User: I'm studying a nanobody (a single-domain antibody) aimed at a YdeI/OmpD-associated family protein from Thermocaproicibacter melissae. These are the starting sequences.
Target: MMDDKKKSGAELPIGLMMSLAMNPDAMKNFSQLDDEKQSSVIRYIESANTGDEARTRIGDAVDELSKGNIQFFG
Starting nanobody: QVQLVESGGGLVQAEGSLRLSCLVSGDVFSTNYMGWYRQAPGKQREFVARITRDGDTAYADSVRGRFTISKDNSKKTLYLQMGSLQPEDTAVYYCRLFGTESYWGQGTQVTVSS

Co-folded model of the target and the binder:
Amino acid sequence: MMDDKKKSGAELPIGLMMSLAMNPDAMKNFSQLDDEKQSSVIRYIESANTGDEARTRIGDAVDELSKGNIQFFG
Amino acid sequence: QVQLVESGGGLVQAEGSLRLSCLVSGDVFSTNYMGWYRQAPGKQREFVARITRDGDTAYADSVRGRFTISKDNSKKTLYLQMGSLQPEDTAVYYCRLFGTESYWGQGTQVTVSS
């Protein structure tokens, strides 16, 4: 069976996917980013040293995205 | 406990410069991202700049080329060098530390007169 679930960019952390699904403004702004910027969002979360830090970074990322602060990610 | 204390704000003429400092207490300074945000009266707090553990920087478009974020690990101090200041830069400036919890300072007022 052909598996066509990804076309470009890195896989999203499941916590980020779930949080974006609950925040339409953040989801819209994230989906409009090019692949490099989406990767920068993911890298921000994945550079966390602990699971608790990662969860905090997901919240931060979604908050920054919802406010349109995309330059935070580089 | 972790505390962040901003200083260096004040009144300055347009086109002037200021340097903000943020002193961090605790052993979390060199292991975390840090940044500056600002809030004008009646507006949302907005991102200004951040610096990673490794010294990589990012800036809001409104300040790129005019502001420089830096840090001194030995002094546990985050800096924001602000140049070419304009009245629209008037705000309370907050430093932020990105750790297991997000820590904020109390803010320092910057006022740019025309």
Where does the binder sit, and how are mutations judged?

Model: Residues are numbered sequentially along each chain, not by an antibody scheme. Structures and outcomes alike are computed, not measured: each mutation's effect is inferred from how favorably a structure prediction model rates the interface.

The modelled site lies mostly on helices of the target and mixes acidic residues (Asp60, Glu64) with aromatic ones (Tyr44, Phe72). In the binder's CDR1, Tyr33 rests against target Tyr44. In CDR2, Arg50 lies against Phe72 and hydrogen-bonds to its backbone, while Arg53 hydrogen-bonds to Asn49 and the backbone of Ser47, with the like-charged Arg57 close by. In CDR3, Arg96 forms salt bridges with Asp60 and Glu64, Phe98 covers Phe72, and the backbone of Thr100 hydrogen-bonds to Thr56. Framework residues Tyr37, Phe47, Asp61 and Arg64 add contacts, mainly with Glu64 and the stretch from Asn69 to Phe72.

Each round changes the best design so far, which I'll call the reference.

User: Start with CDR1. What happens to binding of the target when the binder carries Tyr33Phe?

Model: Binding probably stays level, so the reference is unchanged. Tyr33 lies against the target's Tyr44, and Phe differs only in lacking the hydroxyl. The model doesn't place Phe33 with confidence, but the result suggests that the hydroxyl matters little in this pose.

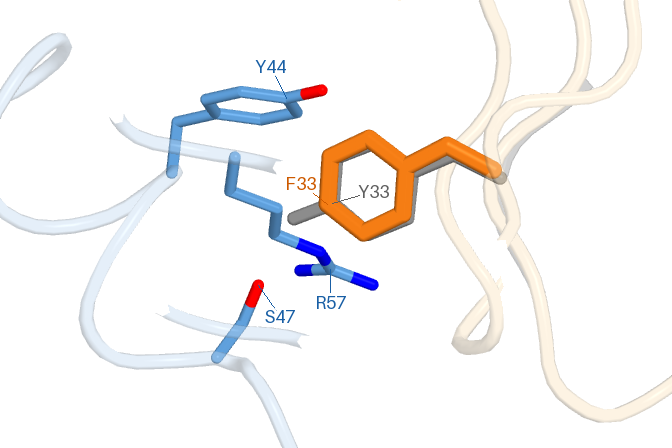
Close-up of Tyr33Phe, with the old side chain in gray, the new one in orange and the target's Tyr44, Ser47 and Arg57 in blue. In every panel, a dashed line is a polar contact in that particular model; the discussion ignores those that don't recur across predictions.

User: Now CDR3. Is the Arg96His variant a stronger or weaker binder than the reference?

Model: Weaker, by prediction, and Arg96 stays. It forms salt bridges with two acidic target residues, Asp60 and Glu64. His is shorter and mostly uncharged at neutral pH, so it is probably a poorer partner for them. Its position isn't predicted reliably, so what replaces the salt bridges is unclear.

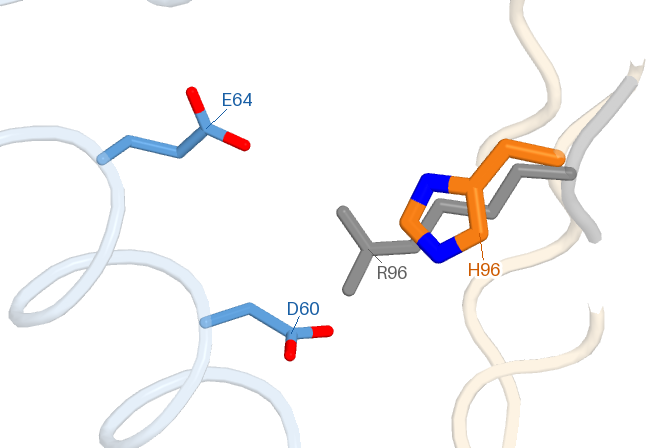
Close-up of Arg96His beside the target's Asp60 and Glu64.

User: Does Ala58Leu, in CDR2, hurt the binder's binding?

Model: Yes, it is predicted to hurt binding, and the reference keeps Ala58. That small side chain only grazes the target's Gln71, Phe72 and Gly74. Leu is greasy enough for Phe72 but much bulkier, and the likeliest reading is that there is little room for it. With no dependable position for Leu58, that remains a guess.

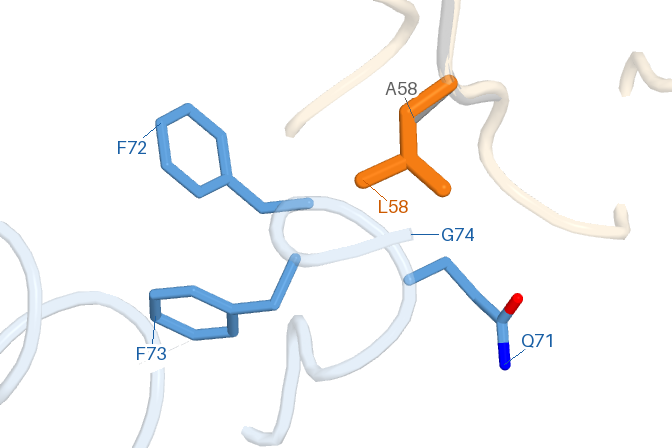
Close-up of Ala58Leu, the variant laid onto the earlier design's pose, with the target's Gln71, Phe72, Phe73 and Gly74.

User: Staying in CDR2, does Arg50Val weaken or strengthen the grip of this binder on the target?

Model: It weakens it, the model predicts, so Arg50 remains in the reference. Arg50 does two jobs at Phe72: its side chain lies against the ring and also hydrogen-bonds to the residue's backbone. Val could offer some greasy contact, but its side chain cannot hydrogen-bond, which probably accounts for at least part of the loss. The model isn't sure where Val50 sits.

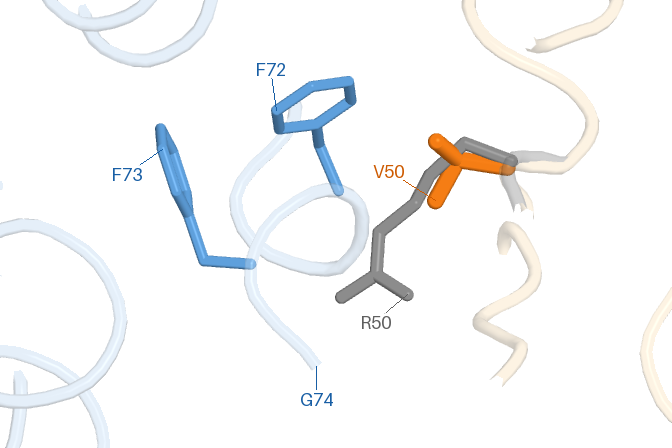
Close-up of Arg50Val, the variant laid onto the earlier design's pose, with the target's Phe72, Phe73 and Gly74.

User: Quick one: does Gly99Asn, in CDR3, make the binder bind the target better?

Model: No, predicted binding stays about the same, and Gly99 is kept. Gly99 makes only slight contact with the target's Glu53 and Thr56. Asn99 gains a hydrogen bond to Thr56, but through its backbone, so the new side chain itself adds no clear contact. One extra bond in the model need not mean a better predicted binder.

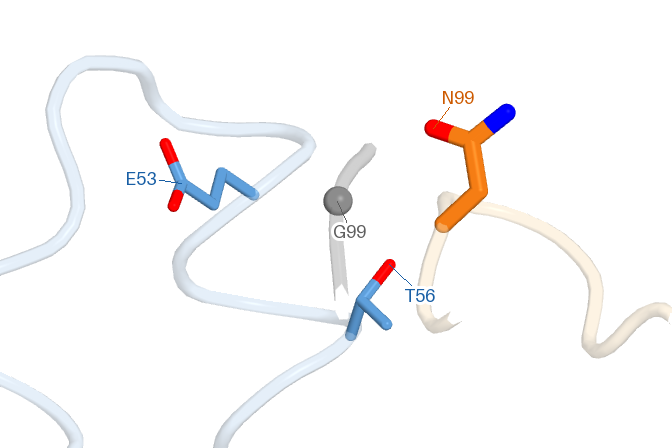
Close-up of Gly99Asn beside the target's Glu53 and Thr56.

User: Back to position 33. How would Tyr33Met change the interaction with the target?

Model: It likely wouldn't change it, and the reference stands. Met gives up the aromatic ring that lies against the target's Tyr44 but is still a sizeable, greasy side chain. Together with the Phe result, this suggests that neither the hydroxyl nor the ring is essential here, although Met33 has no well-defined place in the model.

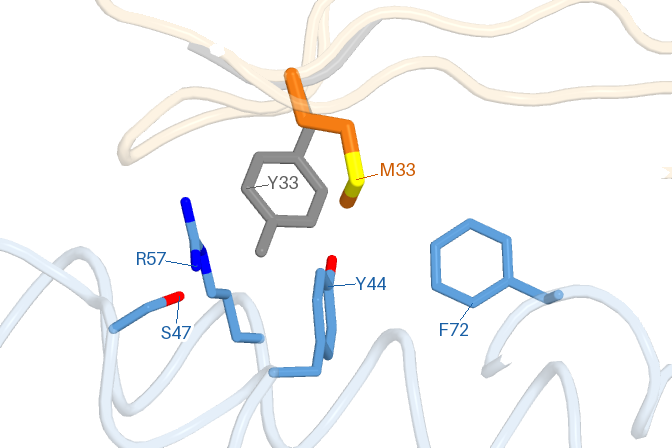
Close-up of Tyr33Met, the variant laid onto the earlier design's pose, with the target's Tyr44, Ser47, Arg57 and Phe72.

User: What happens to binding when the binder carries Phe98Met, in CDR3?

Model: Binding probably stays level, and Phe98 stays in the reference. Phe98 covers the target's Phe72, and Met98 does the same. Both side chains are large and nonpolar, so the swap plausibly trades one greasy contact for a similar one.

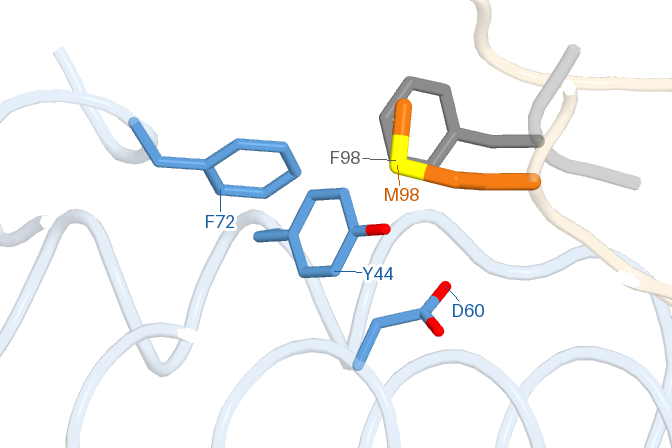
Close-up of Phe98Met near the target's Tyr44, Asp60 and Phe72.

User: Take two mutations together, Tyr33Ser and Arg50Gln. Is that variant a stronger or weaker binder than the reference?

Model: Weaker, by prediction, so neither is carried forward. Ser33 is too small to replace much of Tyr33's contact with the target's Tyr44. Gln50 is polar but lacks Arg's charge and length, and may not reproduce its contacts at Phe72. Neither new side chain is placed with confidence, and this pair alone can't say which change costs more.

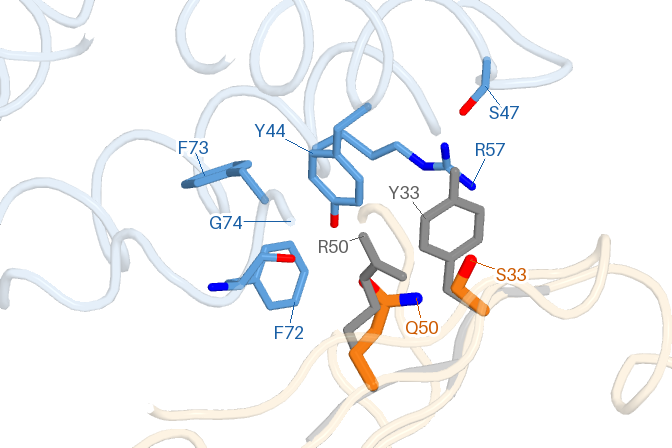
Close-up of Tyr33Ser with Arg50Gln, the variant laid onto the earlier design's pose, near the target's Tyr44, Arg57 and Phe72.

User: Does Tyr33Ile hurt the binder's binding?

Model: No, binding is predicted to be essentially unchanged, and Tyr33 stays. Ile33 still lies against the target's Tyr44 and also reaches Arg57, while the binder's Ala58 now rests on Phe72. Those additions bring no predicted gain. Phe, Met and Ile all come out level, so position 33 seems to accept various nonpolar side chains in this pose.

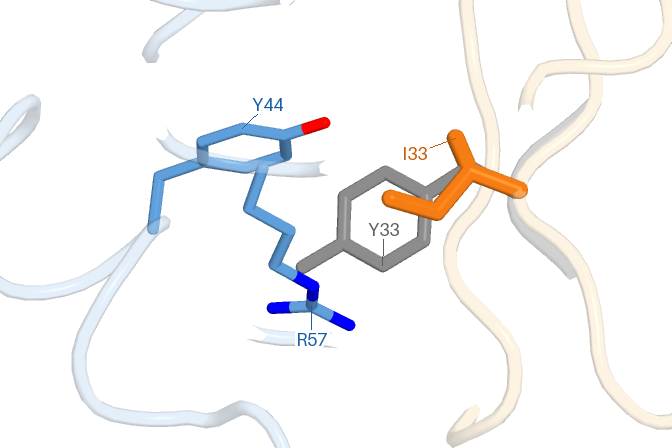
Close-up of Tyr33Ile, the old binder laid onto the new pose, with the target's Tyr44 and Arg57.

User: Does Arg50Tyr weaken or strengthen the grip on the target?

Model: The prediction is that it weakens it, and Arg50 remains. An aromatic ring might seem a natural partner for the target's Phe72, and Tyr can hydrogen-bond too. Even so, it doesn't make up for Arg50, perhaps because its rigid ring is a poor stand-in for a long, flexible, charged chain. The model leaves Tyr50's placement uncertain.

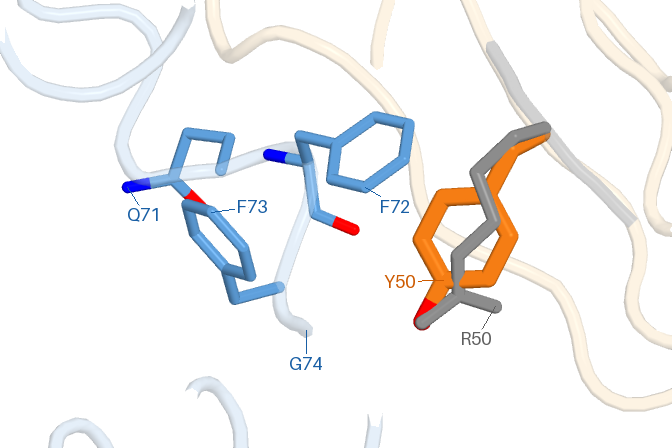
Close-up of Arg50Tyr, the variant laid onto the earlier design's pose, with the target's Gln71, Phe72, Phe73 and Gly74.

User: Quick one on CDR3 again: does Phe98Arg make the binder bind the target better?

Model: Yes, predicted binding goes up by a large margin, and Arg98 joins the reference. Phe98's contact with the target's Phe72 gives way to a salt bridge with Asp60 and contact with Thr56. A positive charge plausibly suits this acidic patch.

The whole pose also shifts, so the side chain can't take all the credit. Binder Asn32 now hydrogen-bonds to Tyr44 and Arg57 and touches Thr56. In exchange, Tyr33 leaves Tyr44, Arg96 loses its salt bridge with Asp60, and Thr100 loses its backbone bond to Thr56.

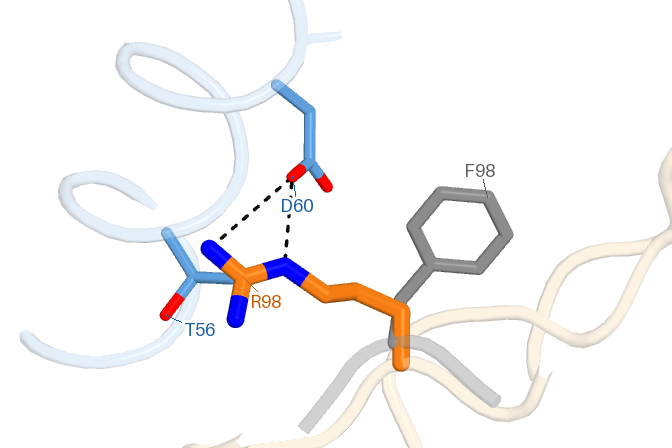
Close-up of Phe98Arg, the old binder laid onto the new pose, with the target's Thr56 and Asp60.

User: With Arg98 in place, how would Arg50Leu change the interaction with the target?

Model: It would weaken it greatly, according to the prediction, so Arg50 stays. In the shifted pose Arg50 touches Tyr44 as well as Phe72 and keeps its hydrogen bond to Phe72's backbone. Leu is nonpolar and can't supply that bond from its side chain, a likely part of the problem. Its position is not resolved with confidence.

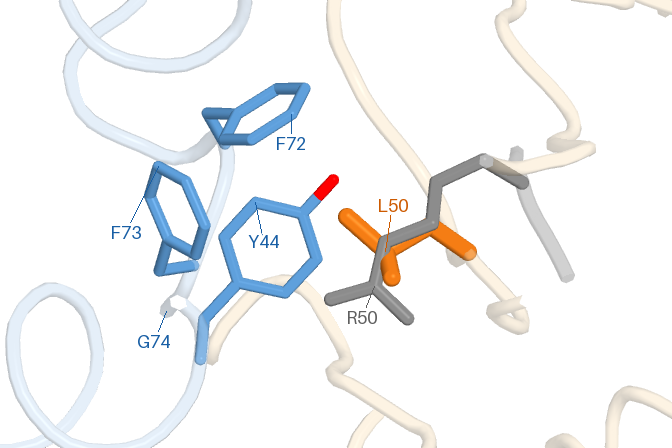
Close-up of Arg50Leu near the target's Tyr44, Phe72, Phe73 and Gly74.

User: What happens to binding when the binder carries Asn32Lys, in CDR1?

Model: Binding probably deteriorates sharply, and Asn32 is kept. Asn32 hydrogen-bonds to the target's Tyr44, Arg57 and Asp60 and sits against Thr56. Lys could be drawn to Asp60, but it is longer and carries the same charge as Arg57, so it probably can't replace Asn's set of contacts. The model gives no trustworthy placement for Lys32.

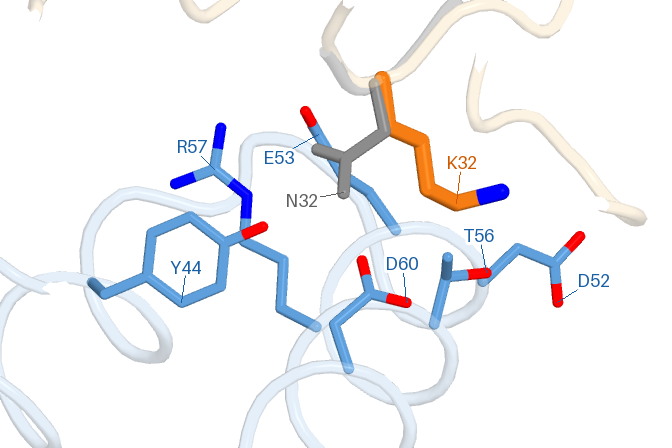
Close-up of Asn32Lys, the variant laid onto the earlier design's pose, with the target's Tyr44, Thr56, Arg57 and Asp60 among the residues drawn.

User: Now Asn32Met together with Tyr59His, which is in CDR2. Is this variant stronger or weaker than the reference?

Model: Much weaker, by prediction, and neither mutation is kept. Met32 can't match the hydrogen bonding of Asn32 to Tyr44, Arg57 and Asp60, so it may well contribute. Tyr59 has only marginal contact with the target's Gln71, but His59 was never tested alone, so the blame can't be divided firmly. Both new side chains are poorly defined in the model.

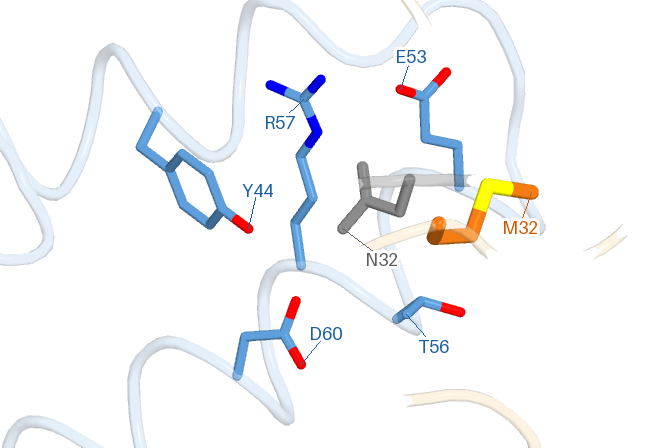
Close-up of Asn32Met, from the variant that also carries Tyr59His, with the target's Tyr44, Glu53, Thr56, Arg57 and Asp60.

User: Another pair: Arg53Lys in CDR2 and Arg98Ser in CDR3. Does it hurt the binder's binding?

Model: No, it is predicted to help, and both mutations enter the reference. Since the pose shifted, Arg53 has had no steady contact with the target; Lys53 lies against Glu53 and forms a salt bridge with it. At 98, Arg's salt bridge with Asp60 and contact with Thr56 are replaced by a hydrogen bond from Ser98 to Asp60. The gain at 53 may outweigh the lost charge at 98, but the two were not tested separately.

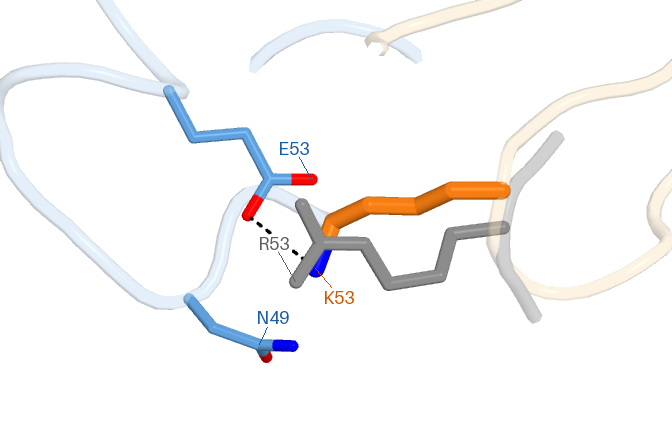
Close-up of Arg53Lys, from the variant that also carries Arg98Ser, with the target's Asn49 and Glu53.

User: From that reference, does Lys53Trp weaken or strengthen the grip on the target?

Model: It weakens it severely, the model predicts, so Lys53 stays. Lys53 is paired with the target's acidic Glu53. Trp has no charge to offer, and in the model it finds no lasting contact of its own. Losing the salt bridge is the simplest explanation.

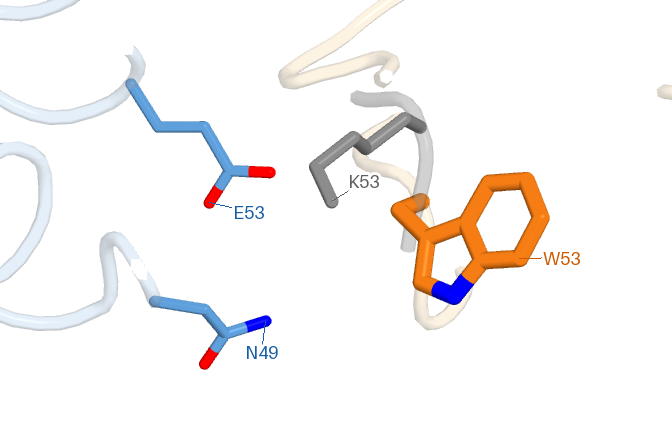
Close-up of Lys53Trp beside the target's Asn49 and Glu53.

User: Quick one: does Arg50Lys make the binder bind the target better?

Model: No, it is predicted to bind far worse, and Arg50 is retained. Here the contacts don't explain the result: Lys50 keeps both the hydrogen bond to Phe72's backbone and the contact with its side chain, and the positive charge is preserved too. The prediction favors Arg specifically, for reasons the contact list doesn't reveal.

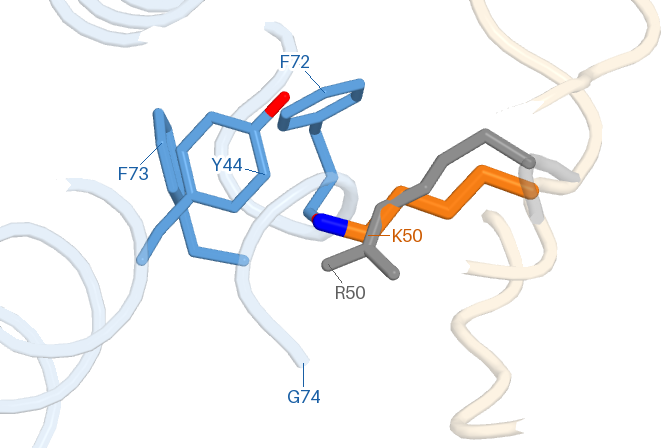
Close-up of Arg50Lys near the target's Tyr44, Phe72, Phe73 and Gly74.

User: How would Ser102Lys, late in CDR3, change the interaction with the target?

Model: It would strengthen it, by prediction, and Lys102 joins the reference. Ser102 has no steady contact with the target, whereas Lys102 forms a salt bridge with Asp60. Arg96 loses its salt bridge with Glu64 in the same model, so this is partly a trade. The new charge pairing on Asp60 is the likely source of the gain.

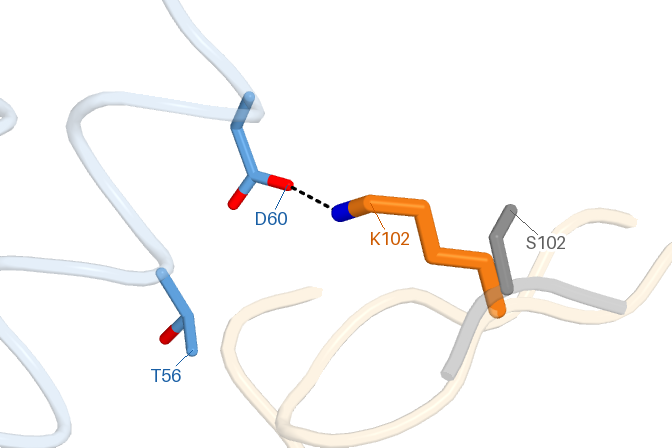
Close-up of Ser102Lys near the target's Thr56 and Asp60.

User: And what happens to binding when the binder carries Arg50Thr?

Model: Binding probably deteriorates sharply, so the reference keeps Arg50. Thr can hydrogen-bond, but it is short and uncharged, and probably can't both reach Phe72's backbone and cover its ring as Arg does. No reliable position emerges for Thr50.

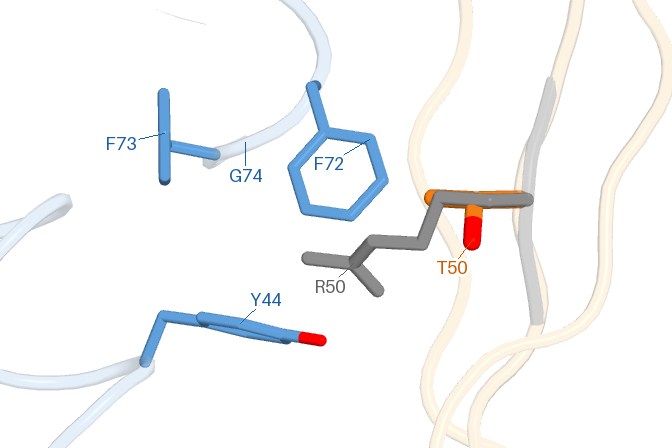
Close-up of Arg50Thr, the variant laid onto the earlier design's pose, with the target's Tyr44, Phe72, Phe73 and Gly74.

User: Which design ends up best overall?

Model: The one carrying Arg53Lys, Phe98Ser and Ser102Lys relative to the start. It is predicted to bind far better than the starting nanobody, with a confidently modelled interface; whether it really binds is unknown.
Final nanobody: QVQLVESGGGLVQAEGSLRLSCLVSGDVFSTNYMGWYRQAPGKQREFVARITKDGDTAYADSVRGRFTISKDNSKKTLYLQMGSLQPEDTAVYYCRLSGTEKYWGQGTQVTVSS

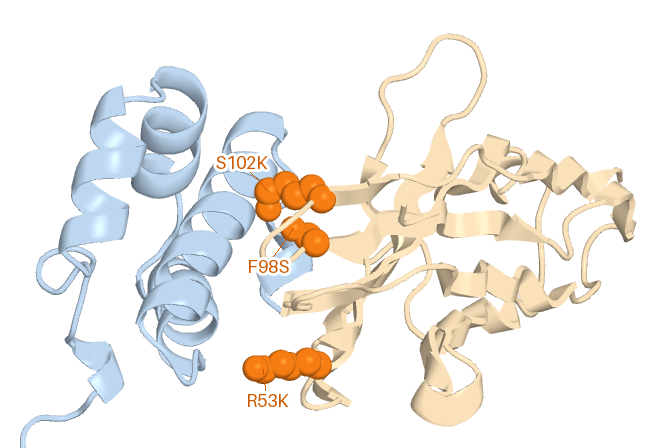
The whole final complex, with the target in pale blue, the binder in pale orange and the side chains that differ from the start as orange spheres.

User: So what does this target want from a binder?

Model: The predictions favor positive charge placed against the target's acidic residues, combined with a few polar and aromatic contacts. In the final model, Lys53 pairs with Glu53, Lys102 with Asp60 and Arg96 with Asp63. Trp at 53 and His at 96 are both predicted to be worse.

Position 50 wants Arg. Val, Tyr, Leu, Lys and Thr are each predicted to weaken binding, as is Gln when paired with Tyr33Ser. Lys shows that charge and similar contacts are not enough there.

Position 32 favors Asn, which in the final model hydrogen-bonds to Thr56 and Asp60. Avoid Lys, and be wary of Met, though it was only tested alongside Tyr59His.

Position 33 is more forgiving: Phe, Met and Ile all held level. That was in the starting pose, however, and in the final one Tyr33 hydrogen-bonds to Glu64, where substitutes are untested.

At 98, Arg was far better than Phe, and Met merely matched Phe. Ser hydrogen-bonds to Asp60 in the final design, but it arrived with Lys53, so its own merit is unsettled. Position 58 favors a small residue, since Leu looked worse than Ala, while Asn in place of Gly99 brought no gain.

Framework residues Tyr37, Phe47 and Asp61 also touch the target in the final model. None was varied, so keeping them is the cautious choice, not a tested lesson.